Interviewer: The target is a DUF4222 domain-containing protein from Pantoea.

Target sequence: MITVTECQFLDNGERRIYTLTDSSTVVECPRFPGRTRFRFYDSRNRAIYDRSSCTAMKKGVEQFKKMRGIRS

Starting minibinder: MSEEVELSEEGRRLVELFERFLSDEEPQLQREHGISLEELKRLAYRAVNMSDREARRFFRREVRRMVPPGDPEVRREVFHILVEFREVIRELRQ

Modelled complex:
Amino acid sequence: MITVTECQFLDNGERRIYTLTDSSTVVECPRFPGRTRFRFYDSRNRAIYDRSSCTAMKKGVEQFKKMRGIRS
Amino acid sequence: MSEEVELSEEGRRLVELFERFLSDEEPQLQREHGISLEELKRLAYRAVNMSDREARRFFRREVRRMVPPGDPEVRREVFHILVEFREVIRELRQ
Repeated sequence: MITVTECQFLDNGERRIYTLTDSSTVVECPRFPGRTRFRFYDSRNRAIYDRSSCTAMKKGVEQFKKMRGIRS
Repeated sequence: MSEEVELSEEGRRLVELFERFLSDEEPQLQREHGISLEELKRLAYRAVNMSDREARRFFRREVRRMVPPGDPEVRREVFHILVEFREVIRELRQ
């Protein structure tokens, strides 16, 4: 399972950036509803839209949030 | 501006925030391709009340106008940004 190696809280909590084990990133904006809450980027900072990849990355982020007690 | 979209003040602020975050995340769109996120936002507003099918057809036409055919990766990215902008606006409209 792909997992989080680093988390940055930016913009007074409006943006969270998670770096994953494969150097991909997930940007989470907690105030944005539904699927607009997350954006996914590969190791070369290109946006990822493939559902299978995005689901795996999001799963890693959600597991990390649970382990660290980060609110949704 | 033939059609108005009602957003609360907070909704308008969140749309502007989304634009700013995308600008930070995708600087190459303007720098390398001349693609303005402000223009993409305006196009999404124009499509907010269209059906999903109509909006996607409109966006594909606009992407073909804005991005040369030799840049299929850029075309895909711009299309997805338009879809995301429209979704944000639709979720925040009153």

Designer: All structures here are computed, as is every verdict on whether binding rises, falls or holds; none is measured.

Interviewer: What does Phe21→Asn/Val48→Ile do to the binder?

Designer: It is predicted to diminish binding sharply. Phe21, on the binder's first helix, nestles against target Asp11, Glu14, Arg15 and Cys29, whereas the small, polar asparagine only grazes that patch. Binder Arg20 also loses its salt bridge to target Asp11. Position 48 has no lasting target contact, so the missing ring is the likelier cause.

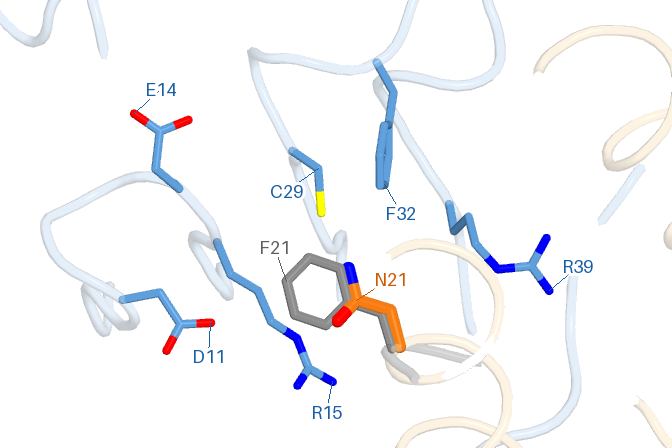
Phe21→Asn, with the old side chain gray, the new one orange, and target Asp11, Glu14, Arg15, Cys29, Phe32 and Arg39 blue. Each close-up shows one of several predicted models, with close polar atoms joined by dashes; the description keeps to bonds found in a majority of the models.

Interviewer: How about Arg20→Phe/Glu77→Lys?

Designer: That mutant badly underperforms the starting design in silico, and its placement on the target is uncertain. Phenylalanine cannot replace Arg20's salt bridge to target Asp11, while lysine reverses a charge on the fifth helix beside target Ala47 and Tyr49. Either could contribute.

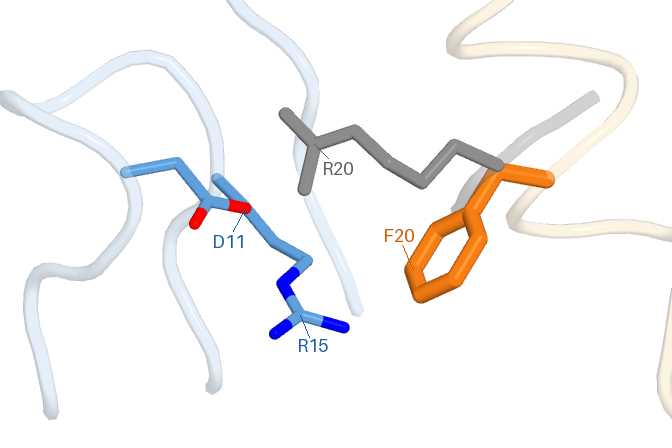
Arg20→Phe beside target Asp11 and Arg15.

Interviewer: And Glu10→Asp/Phe21→Trp?

Designer: The modelled interface deteriorates severely, leaving no reliable arrangement to inspect. Aspartate may be too short for Glu10's salt bridge to target Arg31, and tryptophan may be too bulky for the space Phe21 occupies.

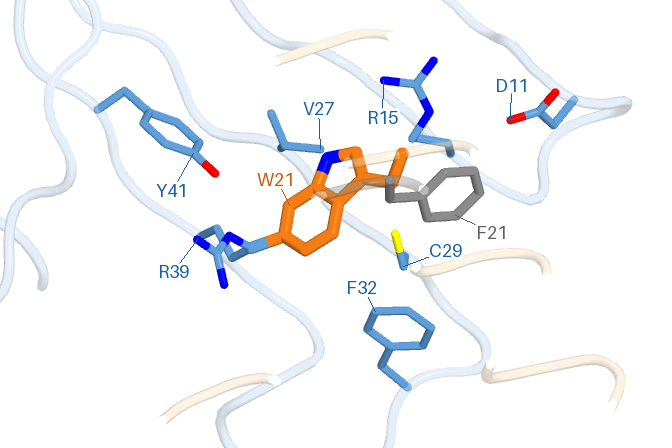
Phe21→Trp among target Asp11, Arg15, Val27, Cys29, Phe32, Arg39 and Tyr41.

Interviewer: What happens with Glu26→Asp/Glu32→Asp?

Designer: Predicted binding is essentially unchanged, so the starting design remains the current lead. Glu26, in a binder loop, only brushes target Tyr41 and Ala47, and aspartate gives that up. Binder position 32, on the second helix, holds no contact either way. Shortening these acids apparently costs little.

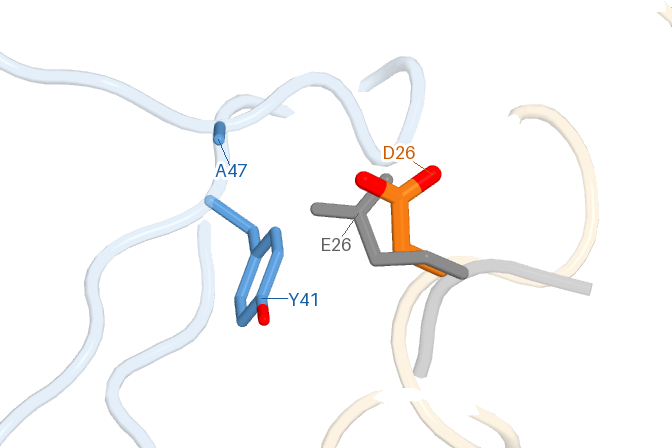
Glu26→Asp near target Tyr41 and Ala47.

Interviewer: What about Arg13→Asp/Phe18→Ile?

Designer: The pair is predicted to impair binding greatly, and no trustworthy complex emerges. Binder Arg13 sits near target Arg31, so an acid there might seem attractive. But binder Phe18 rests against target Phe32, and branched isoleucine may be a poor substitute in that aromatic pairing. The two effects cannot be separated.

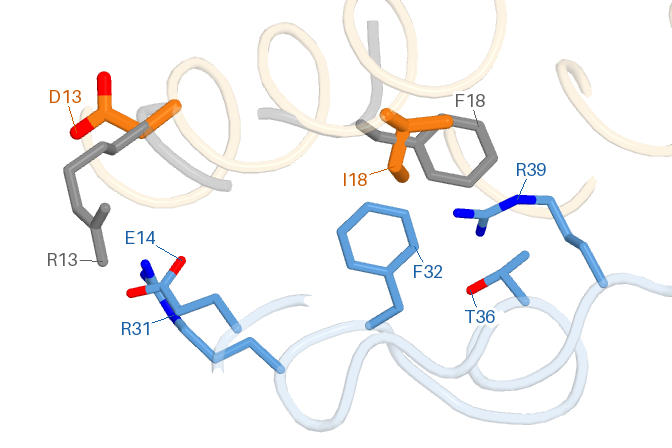
Arg13→Asp/Phe18→Ile with target Glu14, Arg31, Phe32, Thr36 and Arg39.

Interviewer: How does Gln28→Arg/Val48→Ile fare?

Designer: It outperforms the starting design in silico and becomes the current lead. On the binder's second helix, Gln28 has no stable partner, while arginine lies against target Arg46. Arginines can stack their flat ends, but their charges repel, and Ile48 on the third helix still holds no target contact. The contacts do not clearly explain the gain.

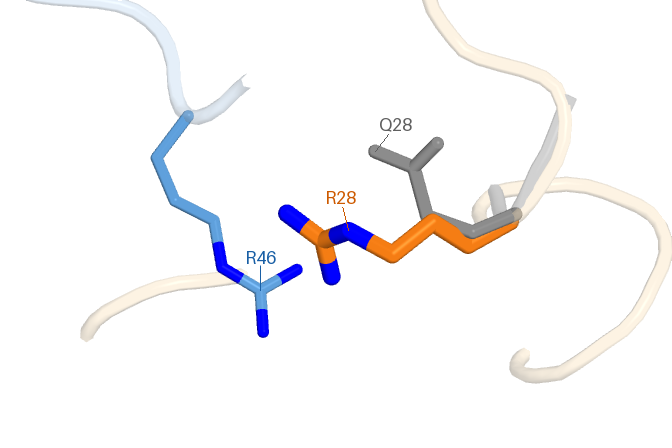
Gln28→Arg next to target Arg46.

Interviewer: On that background, what does Phe21→Trp/Val88→Ser do?

Designer: It is predicted to diminish binding steeply, with no dependable placement of the binder. Tryptophan may again crowd the site around target Arg15 and Cys29. On the fifth helix, serine also removes the nonpolar bulk that Val88 sets against target Phe32 and Thr36.

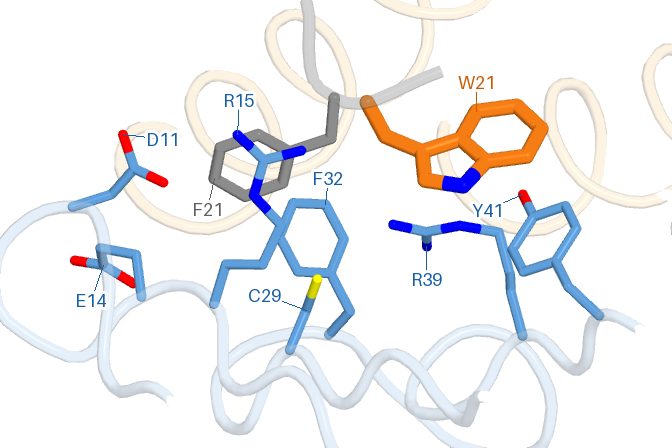
Phe21→Trp, laid onto the earlier design's pose, with target Asp11, Glu14, Arg15, Cys29, Phe32, Arg39 and Tyr41.

Interviewer: And Val88→Ile/Glu91→Ala?

Designer: The modelled interface improves, and both substitutions join the current lead. Isoleucine keeps valine's contacts with target Phe32 and Thr36 and also reaches Pro33. Alanine touches that same proline, as glutamate does, without bringing a charge. Binder Phe18, Glu77 and Glu84 gain contacts too. This patch seems to favor nonpolar side chains, though neither substitution can claim the credit alone.

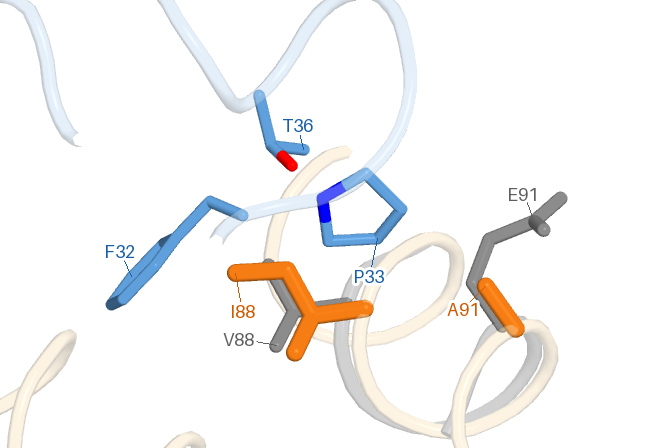
Val88→Ile/Glu91→Ala against target Phe32, Pro33 and Thr36.

Interviewer: What comes of Phe21→Leu/Glu87→Arg?

Designer: This mutant underperforms the current lead by a wide margin in silico. Of the ring's target partners, leucine retains only Arg15. Binder Glu87 forms a salt bridge with target Arg35 and touches Thr36; arginine loses both and puts like charges together. Poorer packing and repulsion probably add up.

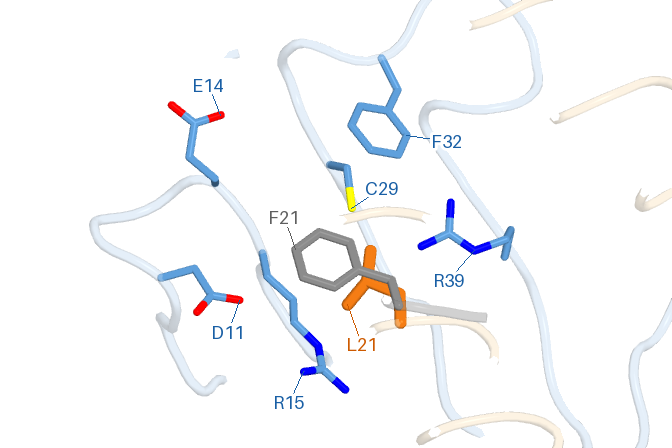
Phe21→Leu amid target Asp11, Glu14, Arg15, Cys29, Phe32 and Arg39.

Interviewer: How about Glu84→Asp/Leu92→Phe?

Designer: Together they are predicted to boost binding, and both are carried forward. On the fifth helix, Asp84 preserves the contact with target Thr36, while Phe92 reaches target Pro33, which leucine does not. Binder Glu26 also gains a hydrogen bond to target Tyr41. Aromatic rings pack well against proline, a plausible reason for the gain, although no mutant isolates it.

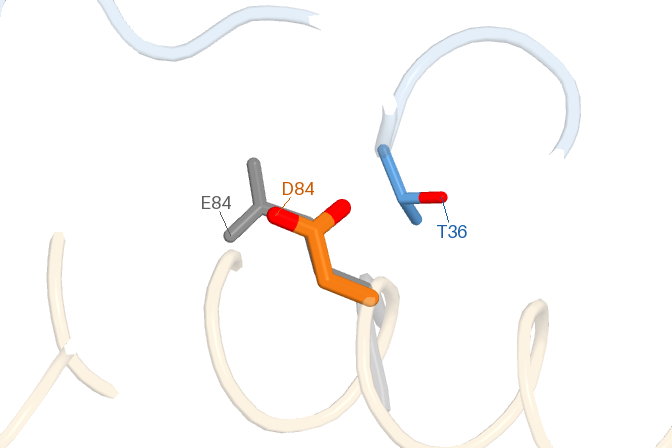
Glu84→Asp beside target Thr36.

Interviewer: What does Leu14→Glu/Leu29→Val do?

Designer: The modelled interface deteriorates markedly. Leu14, on the first helix, leans on target Arg31 and Phe32. Glutamate trades that packing for a salt bridge to Arg31, and binder Leu17 and Phe21 both lose touch with target Glu14. Binder position 29 makes no persistent contact. The new charge pair seems not to repay the lost hydrophobic fit.

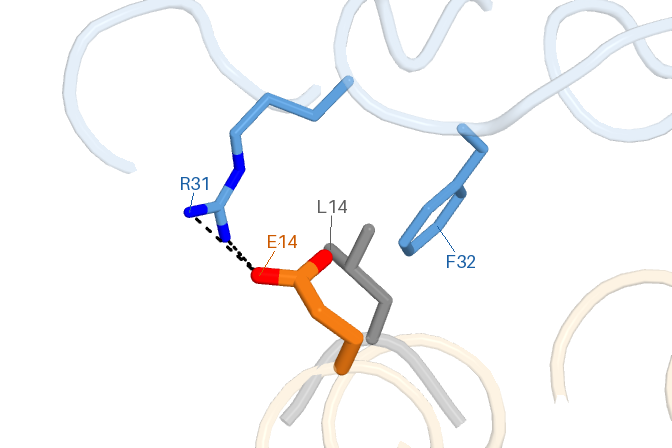
Leu14→Glu with target Arg31 and Phe32.

Interviewer: And Phe21→Asn/Glu77→Leu?

Designer: That is predicted to impair binding severely. Asparagine again merely skims the surface the ring covers, and binder Asp24 and Glu25 lose their salt bridges to target Arg15. In the current lead, Glu77 lies against target Ala47 and Tyr49, whereas leucine hardly reaches Tyr49, so both sites may contribute.

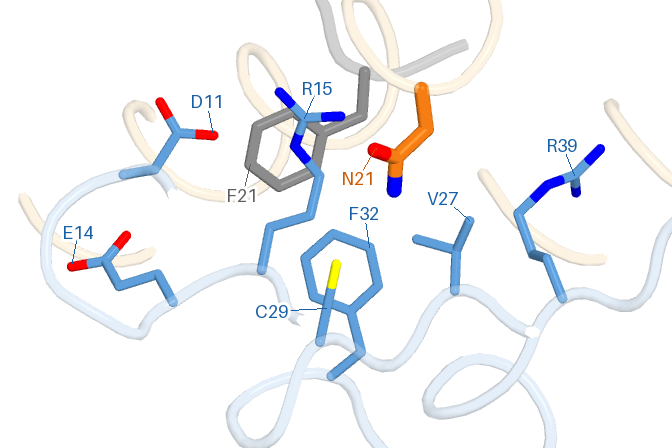
Phe21→Asn among target Asp11, Glu14, Arg15, Val27, Cys29, Phe32 and Arg39.

Interviewer: What is the verdict on Glu25→Asn/Ile88→Leu?

Designer: In silico, it underperforms heavily. Glu25, on the first helix, bridges target Arg15 and Arg39, rests on Val27 and Tyr41, and hydrogen-bonds to that tyrosine. The shorter, neutral asparagine keeps only the packing against Tyr41. Leu88 also loses target Thr36, but I suspect the missing charge matters more.

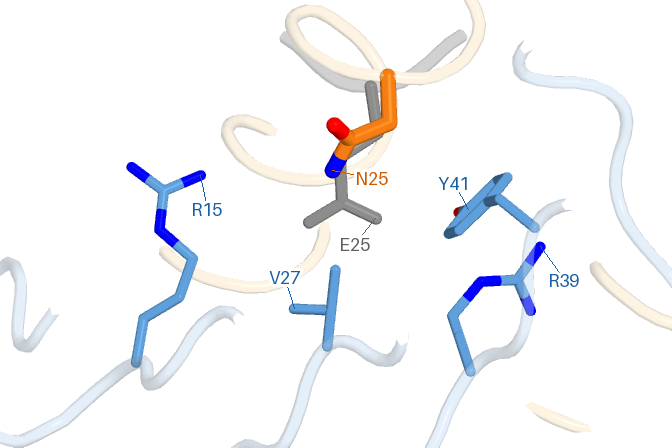
Glu25→Asn with target Arg15, Val27, Arg39 and Tyr41.

Interviewer: How does Leu14→Val/His80→Ile turn out?

Designer: It is predicted to diminish binding greatly. Valine still touches target Phe32 but not Arg31, which also loses its salt bridge with binder Glu10. Binder Phe21 shifts from target Asp11 and Glu14 toward Val27 and Arg39. Position 80, on the fifth helix, contacts target Tyr49 either way, suggesting that leucine's reach is the larger loss.

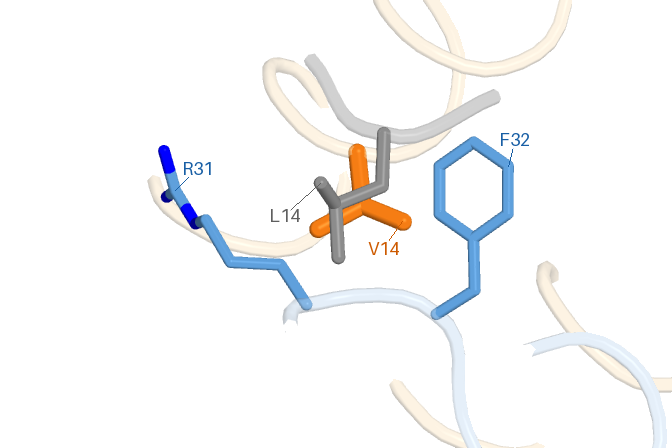
Leu14→Val beside target Arg31 and Phe32.

Interviewer: What about Leu17→Tyr/Phe18→Ala?

Designer: Here the modelled interface deteriorates sharply. Tyrosine exchanges leucine's contact with target Glu14 for a hydrogen bond to Asp11 and packing against Phe32. Alanine keeps target Phe32 but loses Arg39. Binder Phe21 shifts as before, and binder Asp24 loses its bridge to target Arg15. Redistributing bulk may unseat the first helix.

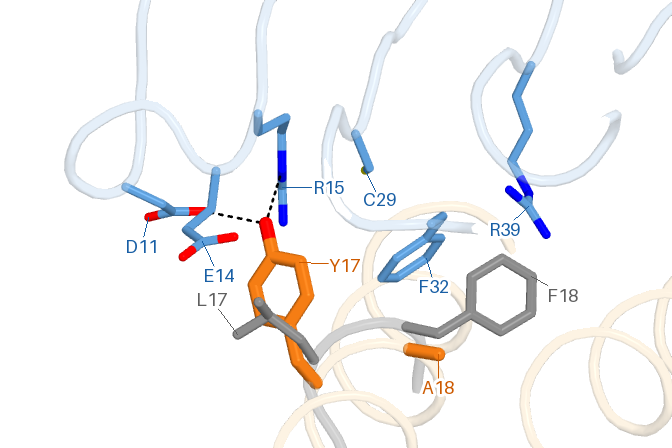
Leu17→Tyr/Phe18→Ala with target Asp11, Glu14, Arg15, Cys29, Phe32 and Arg39.

Interviewer: And Phe21→Leu/Ile88→Leu?

Designer: The pair is predicted to impair binding. Leu21 holds only target Arg15, Leu88 lets go of target Thr36, and binder Glu25 loses its bridge to Arg15. Binder His80, Asp84 and Glu87 make new contacts with target Arg35, which may cushion the loss.

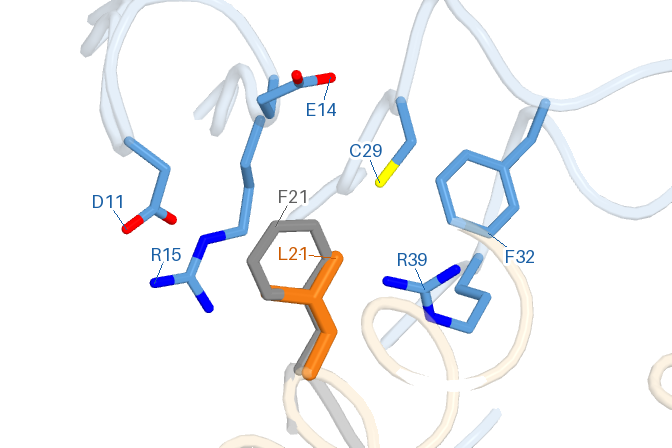
Phe21→Leu near target Asp11, Glu14, Arg15, Cys29, Phe32 and Arg39.

Interviewer: Which design is best overall?

Designer: The one carrying Gln28→Arg/Val48→Ile/Glu84→Asp/Val88→Ile/Glu91→Ala/Leu92→Phe. It far outperforms the start in silico, and its interface is predicted with confidence.

Final sequence: MSEEVELSEEGRRLVELFERFLSDEEPRLQREHGISLEELKRLAYRAINMSDREARRFFRREVRRMVPPGDPEVRREVFHILVDFREIIRAFRQ

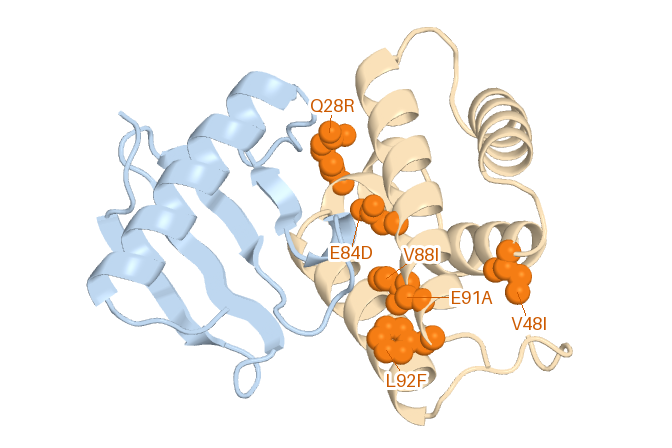
The whole final complex, with the target pale blue, the binder pale orange, and side chains that differ from the start as orange spheres.

Interviewer: So what does this target want from a binder?

Designer: The predictions favor an interface carried by the first and fifth helices. On the first, they favor Phe21 against the target patch around Arg15 and Cys29, with Leu14 and Phe18 against target Phe32 and Leu17 against target Glu14. Complementary charges surround that core: binder Glu25 between target Arg15 and Arg39, and binder Glu10, Arg20 and Asp24 facing target Arg31, Asp11 and Arg15, respectively.

On the fifth helix, they favor nonpolar Ile88, Ala91 and Phe92 around target Pro33, with Asp84 and Glu87 by target Thr36, and Glu77 and His80 by target Tyr49.

They disfavor asparagine, leucine or tryptophan at binder position 21, smaller side chains at 18, valine or glutamate at 14, serine or leucine at 88, and removing or reversing the charges at 20, 25 and 87. Because every mutant pairs two substitutions, each of these preferences is an inference.